# Substitutions in a minibinder against a Methanobacterium DNA-repair methyltransferase

The binder covered a surface where a helix of the target lies beside the exposed edge of a β-sheet, offering nonpolar side chains, backbone groups free to hydrogen-bond and a border of charges. The target was the methylated-DNA--[protein]-cysteine S-methyltransferase of Methanobacterium, and the binder was a 65-residue miniprotein. All structures here were computed, and every verdict on binding is a prediction drawn from scoring a modeled interface, with nothing measured.

Target sequence: MNKRKDLVIISIHKTNKLYFAAAFSQKGKIVRIALPQTNLEDLVTEISNYHPKFIINNMYDEIVGIIAEIYHGNTSNFDIELLELNISNESSHETATLNTTFERDVILEVASIPHGQVKTYKEIATAVKTQGYRAVGTAIGKNPFPIVVPCHRVVRSDGKIGGFRGGKQMKIEMLINEGFKIKSDKILLEK

Starting binder sequence: MKRITLRELLRLLEEAYDSGELTNLIYEEDGGTYTVLLETKKAVYGVVVRDDEDEVYRVVRVPKE

The two are predicted to dock like this:
Amino acid sequence: MNKRKDLVIISIHKTNKLYFAAAFSQKGKIVRIALPQTNLEDLVTEISNYHPKFIINNMYDEIVGIIAEIYHGNTSNFDIELLELNISNESSHETATLNTTFERDVILEVASIPHGQVKTYKEIATAVKTQGYRAVGTAIGKNPFPIVVPCHRVVRSDGKIGGFRGGKQMKIEMLINEGFKIKSDKILLEK
Amino acid sequence: MKRITLRELLRLLEEAYDSGELTNLIYEEDGGTYTVLLETKKAVYGVVVRDDEDEVYRVVRVPKE
């Protein structure tokens, strides 16, 4: 995936030894959410993989604080209109991080999964009308808005947790924060 | 002017953030050259890094006071 060239503003929130961050366009839209890190070196390294030009300051600290609260399971409310959902090929200077309509469709379907619920990769594929389960998994893995768009709530049909860009343990932690029980990397669903 | 590495600058970033001293960090990568400027309430630190030489150029430490 090509790095974005536009300048973004990064704001940070620290809680419980974790640094949370998000990248904002000059119009104030979230163009990327970073998964939390235990040190700022790793955080800057992650951001630099996507954004060659950025400023870190406190302009959007409150919004990043809300993202941290969602990660910890303390709130489920977030205004999706704050996300940059435009596709990069719709404008030459857009700060968009989604490359295709397919990617946006997958992200929007994942965004619809309520707190305390999960969907399978197959259910996501069906909802976006594709047989391409690998392509769905790839789009979910490229989710530029983790935590807010809850890709951690997408699991395998056999109940196994599946992959996660921040690692399996982080996915397990986020699911436990939302009230799920997990045993041997499988989510325990109670009806 | 004391030389610092990018790694040392990023440790200063974390220290400045944790202590409430961070004003800005400005990061720009262009063609394998990285420019990182760290602004704190007390000083500005700068590093230029060239990836093809594994070398850190010391740019500027300018005390604000």

At the start, the binder's first helix lay across the target's Ile12, Lys14, Tyr19, Leu40, Glu41 and Val44. Its first strand ran alongside the target's Pro52 to Ile56, pairing backbone to backbone. Each round altered the best design so far, and a substitution was carried forward only when the variant improved on it.

## Round 1: Leu25→Phe and Ala43→Gly

Binder Leu25, in the first strand, rested against target Ile56 and shared a backbone hydrogen bond with it. Ala43, in the third strand, had no lasting contact with the target. Predicted affinity stayed about level, and neither substitution was kept.

Phe25 preserved both interactions and also reached target Phe54, while Gly43 stayed out of contact. Nearby, binder Asn24 gained a hydrogen bond to target Asn57, and binder Ile26 met target Ile55. The site apparently had room for a ring, but the extra contacts brought no net benefit.

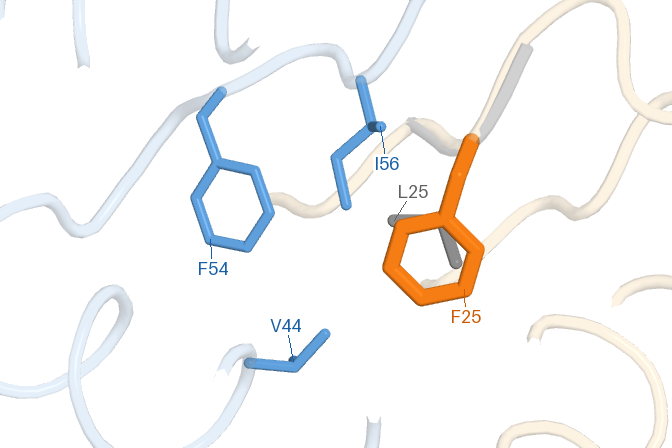
Leu25→Phe near target Val44, Phe54 and Ile56, with the old side chain in gray, the new one in orange and target residues in blue. Here and below, any dashes link polar atoms that lie close in one sampled model; the description keeps to bonds found in a majority of the models.

## Round 2: Leu10→Met and Leu22→Ser

Leu10, on the binder's first helix, packed against target Glu41 and Val44, whereas the loop residue Leu22 only grazed target Ile56. The variant was expected to be a far weaker binder and was dropped.

It could not be placed reliably on the target, so there were no new contacts to read. Flexible methionine may have fitted less snugly, or polar serine may have removed nonpolar support from the loop. The two effects could not be separated.

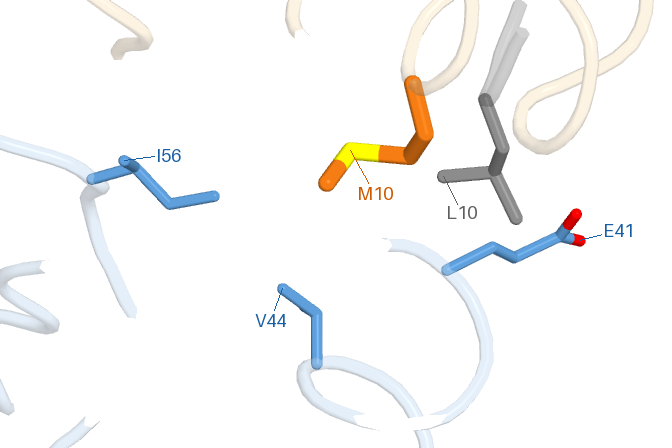
Leu10→Met with target Glu41, Val44 and Ile56.

## Round 3: Leu13→Tyr and Tyr27→Val

On the binder's helix, Leu13 touched target Leu40. On its strand, Tyr27 lay against target Ser48, Pro52 and Phe54 and made a backbone hydrogen bond with Phe54. Together the substitutions were predicted to be severely damaging, and both were discarded.

Again no trustworthy binding arrangement emerged. Valine is probably too short to cover what the ring at 27 covered, and tyrosine at 13 may have pushed a hydroxyl into nonpolar surroundings. Either could have been responsible.

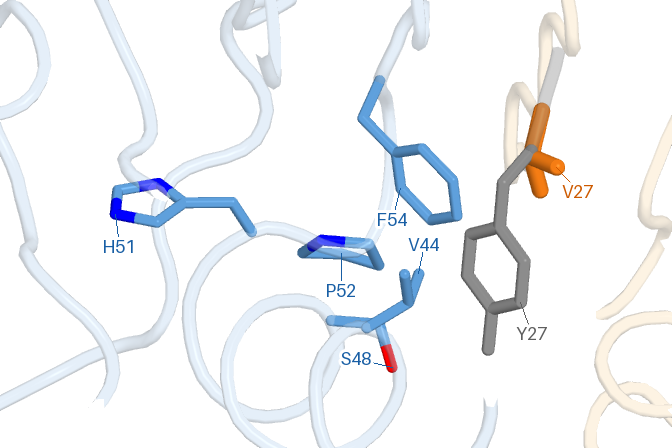
Tyr27→Val with target Val44, Ser48, His51, Pro52 and Phe54.

## Round 4: Tyr27→Phe

This substitution removed just the hydroxyl from the binder ring that contacted target Ser48, Pro52 and Phe54. It was predicted to be tolerated, without a gain, so the starting design stood.

Phe27 kept the same three partners and the backbone bond to Phe54. The ring therefore seemed to do the packing, with little help from the hydroxyl.

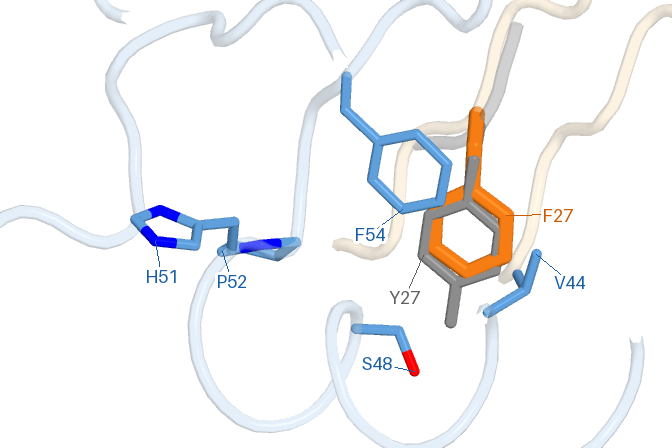
Tyr27→Phe with target Val44, Ser48, His51, Pro52 and Phe54.

## Round 5: Glu14→Arg and Leu25→Phe

Glu14, on the binder's helix, touched target Tyr19, Asn39 and Leu40 and hydrogen-bonded to the Leu40 backbone. Leu25 sat against target Ile56. The pair performed about the same as the best design so far in silico and was not adopted.

Arg14 kept Tyr19 and Leu40, gave up Asn39 and the hydrogen bond, and formed a salt bridge with target Glu41. Phe25 again added Phe54. Elsewhere, binder Arg7 gained a salt bridge to target Asp42, binder Asp18 packed against Tyr19, and binder Leu13 shifted from Leu40 to Ile56. Gains and losses plausibly balanced.

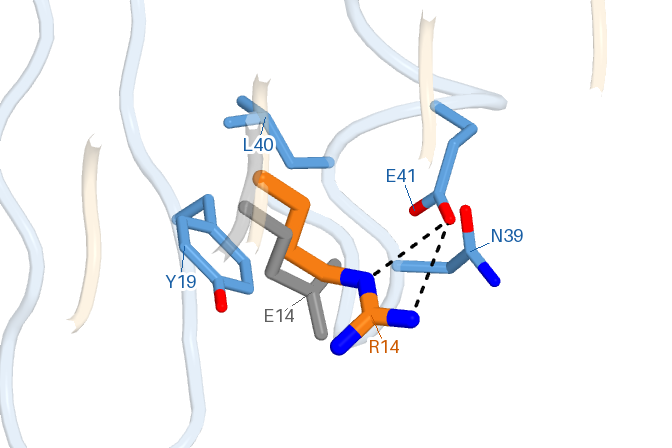
Glu14→Arg with target Tyr19, Asn39, Leu40 and Glu41.

## Round 6: Leu13→Phe

Binder Leu13 had only one steady partner, target Leu40. With phenylalanine in its place, predicted affinity rose, and this variant became the best design so far.

Phe13 touched Leu40, Val44 and Ile56, spanning the target's helix and edge strand. The larger ring probably filled a nonpolar hollow that leucine had only partly occupied. Binder Asn24 and Ile26 also settled against target Ile55, and Asn24 hydrogen-bonded to Asn57. Similar strand contacts had appeared in round 1 without a benefit, which points to the ring's own packing as the likelier explanation.

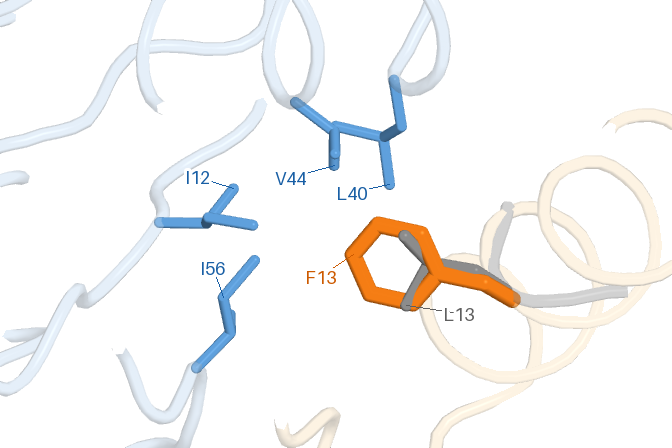
Leu13→Phe with target Ile12, Leu40, Val44 and Ile56.

## Round 7: Phe13→Lys and Ile26→Phe

Binder Phe13 nestled among target Leu40, Val44 and Ile56, and the strand residue Ile26 leaned on target Ile55. The double variant underperformed by a wide margin in silico, so Phe13 and Ile26 stayed.

The prediction gave no dependable position for the binder. Burying lysine's charge among three nonpolar side chains would be costly, making it the natural suspect, although the bulkier residue at 26 could also have contributed.

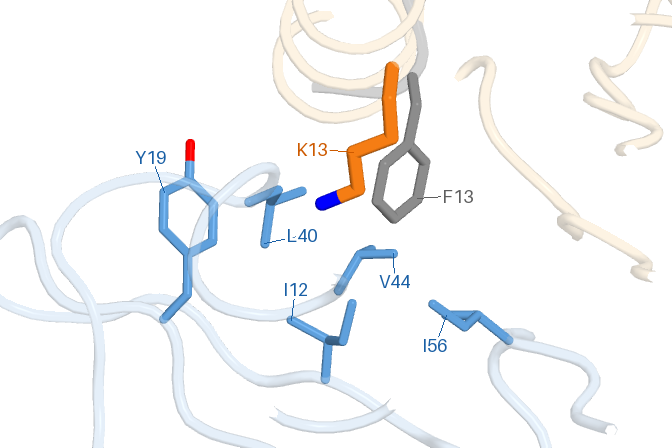
Phe13→Lys, with the variant superimposed on the earlier design's pose, beside target Ile12, Tyr19, Leu40, Val44 and Ile56.

## Round 8: Tyr27→Phe

Binder Tyr27 still lay against target Ser48, Pro52 and Phe54 when this substitution was tried in the design carrying Phe13. The variant was roughly equal by the score, and tyrosine was retained.

Phe27 reproduced the packing and the backbone bond to Phe54. As in round 4, the hydroxyl appeared dispensable.

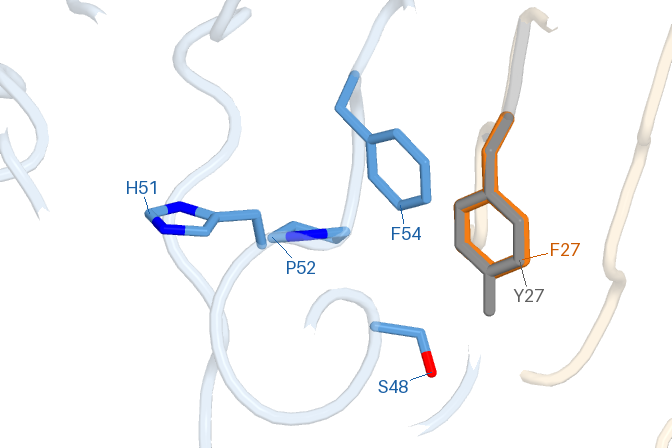
Tyr27→Phe with target Ser48, His51, Pro52 and Phe54.

## Round 9: Glu28→Lys

In the best design so far, Glu28 on the binder's strand packed against target Lys53 and formed a salt bridge with it. The lysine variant was expected to be a weaker binder and was set aside.

Lys28 still touched Lys53, but the salt bridge was gone, and binder Leu10 lost contact with target Val44. Replacing an attractive pair with two neighboring positive charges was the likely cause.

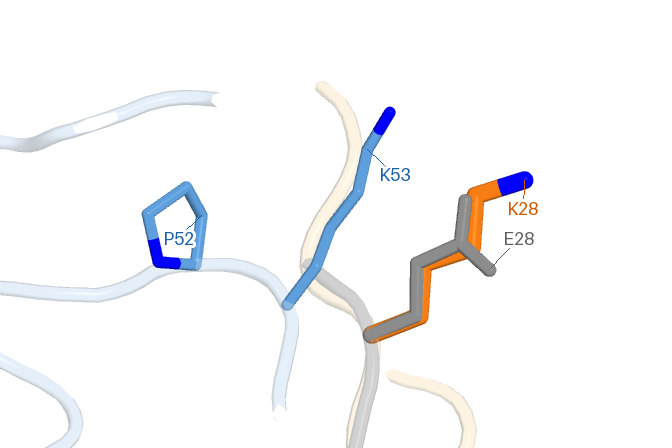
Glu28→Lys with target Pro52 and Lys53.

## Round 10: Glu29→Lys

The next binder residue, Glu29, packed on target Pro52, shared a backbone hydrogen bond with it and made a salt bridge to target Lys3. Reversing this charge left predicted affinity essentially unchanged, and Glu29 remained.

Lys29 lost the salt bridge but kept both interactions with Pro52. The pairing with Lys3 thus seemed worth little, perhaps because it was exposed to water. Neighboring salt bridges need not be equally valuable.

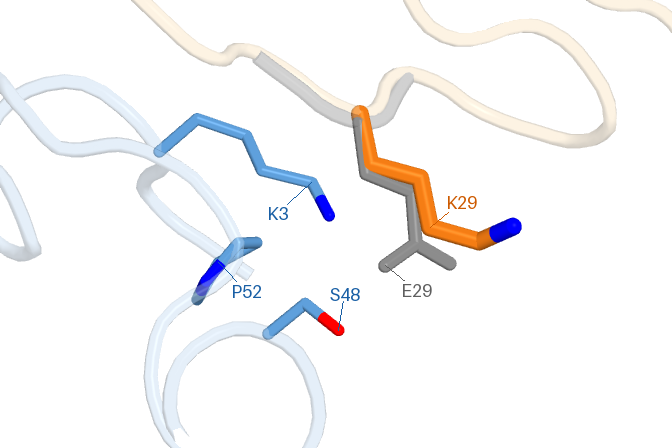
Glu29→Lys with target Lys3, Ser48 and Pro52.

## Round 11: Leu10→Ile and Tyr27→His

Binder Leu10 contacted target Glu41 and Val44, while Tyr27 covered target Ser48, Pro52 and Phe54. The variant was markedly inferior by the score and was not carried forward.

Ile10 reached only Glu41. His27 kept its interactions with Phe54 and hydrogen-bonded to the Pro52 backbone, but no longer packed on Ser48 or Pro52. Binder Glu14 also lost its packing against Tyr19 and Asn39, and Glu29 its bridge to Lys3. Thinner packing along both helix and strand probably outweighed the new hydrogen bond, though neither substitution was tested alone.

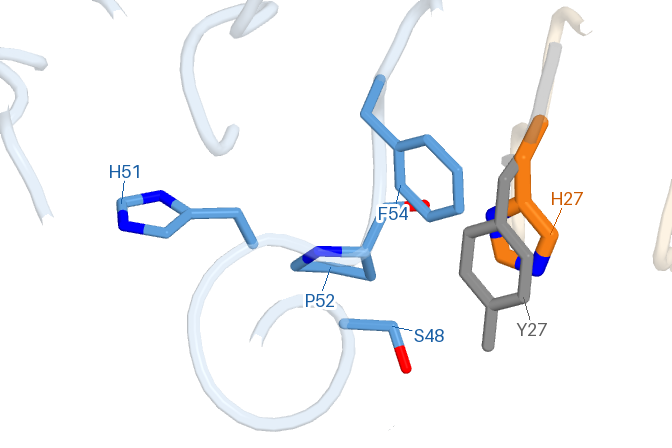
Tyr27→His with target Ser48, His51, Pro52 and Phe54.

## Round 12: Phe13→Ile and Glu29→Arg

Binder Phe13 joined target Leu40, Val44 and Ile56, and Glu29 engaged target Pro52 and Lys3. Predicted affinity fell sharply, and the pair was rejected.

Ile13 merely brushed Leu40. Arg29 held on to Pro52 and lost the salt bridge, just as lysine had. Binder Asp18 gained packing against target Tyr19, but binder Tyr17 lost its packing on Lys14, and Asn24 let go of Ile55 and Asn57. Since a positive charge at 29 had been tolerated, the emptied hollow at 13 was the more probable cause.

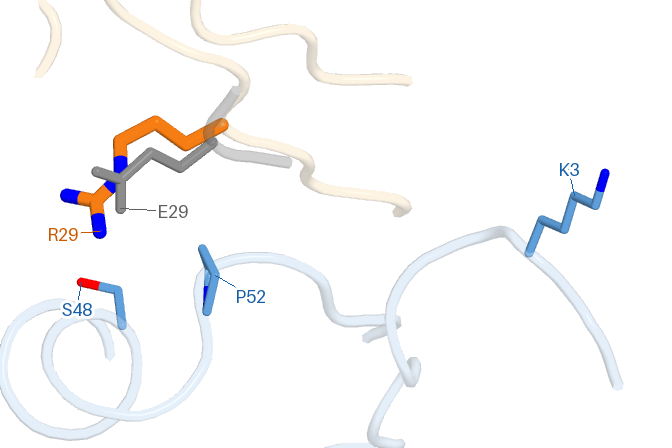
Glu29→Arg with target Lys3, Ser48 and Pro52.

## Round 13: Asn24→Gln and Tyr34→Ile

Asn24, in the binder's first strand, touched target Ile55 and hydrogen-bonded to Asn57. Tyr34, in the second strand, had no consistent target contact. The combination was predicted to be advantageous and became the best design so far, with both substitutions joining Phe13.

Gln24 kept Ile55 but lacked the hydrogen bond, and Ile34 stayed off the target. These contacts do not explain the gain. Isoleucine suits β-strands and might have steadied the binder's sheet, but neither substitution can be credited individually.

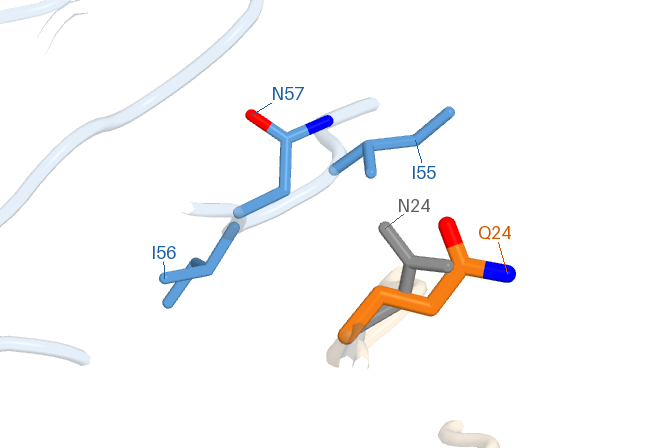
Asn24→Gln with target Ile55, Ile56 and Asn57.

## Round 14: Ile4→Leu and Tyr27→Phe

Ile4, in a binder loop, made no regular contact with the target. Tyr27 now touched target Val44 as well as Ser48, Pro52 and Phe54. The substitutions were predicted to be tolerated but no improvement, and neither was retained.

Leu4 remained out of contact. Phe27 lacked the Val44 contact but kept the others, including the backbone bond, again suggesting that either ring would serve.

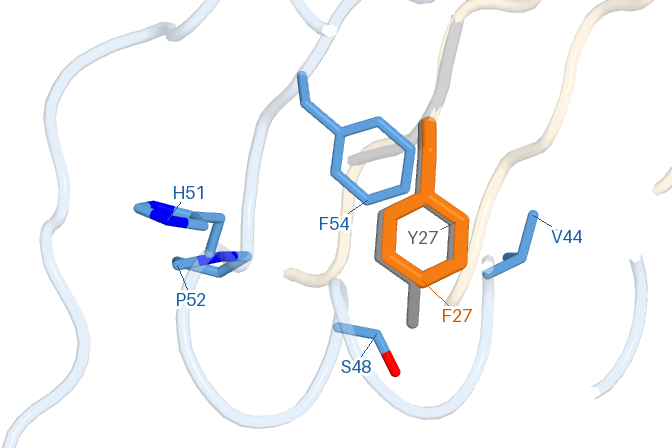
Tyr27→Phe with target Val44, Ser48, His51, Pro52 and Phe54.

## Round 15: Ser19→Lys

Ser19 lay in the binder's first helix without a steady partner on the target. The lysine variant was expected to bind about as well, so serine stayed.

Lys19 found no partner either, and its added charge probably just faced solvent.

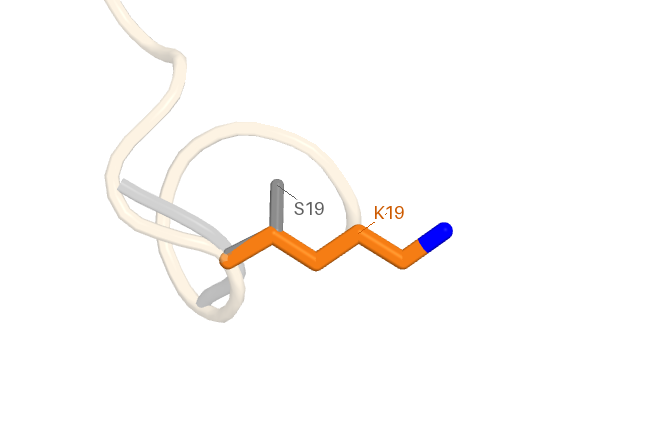
Ser19→Lys, with no target residue near enough to be drawn.

## The resulting design

The best design overall came from round 13 and carried Leu13→Phe, Asn24→Gln and Tyr34→Ile. It was expected to be a stronger binder than the start, and its interface was predicted with confidence.

Final binder sequence: MKRITLRELLRLFEEAYDSGELTQLIYEEDGGTITVLLETKKAVYGVVVRDDEDEVYRVVRVPKE

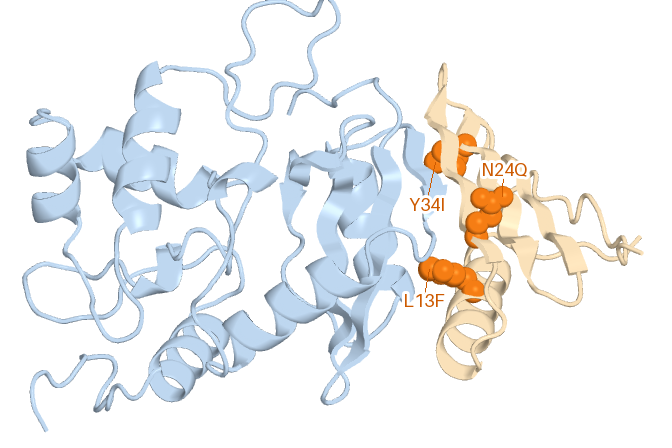
The whole final complex, with the target in pale blue, the binder in pale orange and the side chains that differ from the start as orange spheres.

## What this target wants from a binder

The predictions favor a large nonpolar ring at binder position 13, spanning target Leu40, Val44 and Ile56. Phenylalanine there was the only substitution to improve the design by itself. They also favor tyrosine or phenylalanine at 27, over target Ser48, Pro52 and Phe54, and leucine at 10, against target Glu41 and Val44. Variants with Tyr, Lys or Ile at 13, Val or His at 27, or Met or Ile at 10 all fared far worse, though each carried a second substitution.

Along the strand, the modeled interface rested on backbone bonds from binder positions 25, 27 and 29 to target Ile56, Phe54 and Pro52, with Gln24 and Ile26 against Ile55. The predictions favor glutamate over lysine at 28, beside target Lys53, even though the final model showed only packing there. Position 29 accepted either charge, and 25 accepted leucine or phenylalanine. Gln24 and Ile34 are supported only as a pair.

On the helix, binder Arg7 paired with target Glu41, and Asp18 with target Lys14 and Tyr19. Binder Tyr17 packed against target Ile12, Lys14, Tyr19 and Leu40 and hydrogen-bonded to the backbone of the first two. These three positions were never varied, so their importance is inferred from contacts alone. Binder Glu14 bonded to the Leu40 backbone, although a variant with arginine there was tolerated. Overall, the predictions favor preserving the strand pairing and both aromatic anchors, while avoiding charged or undersized side chains in the nonpolar center and a positive charge facing Lys53.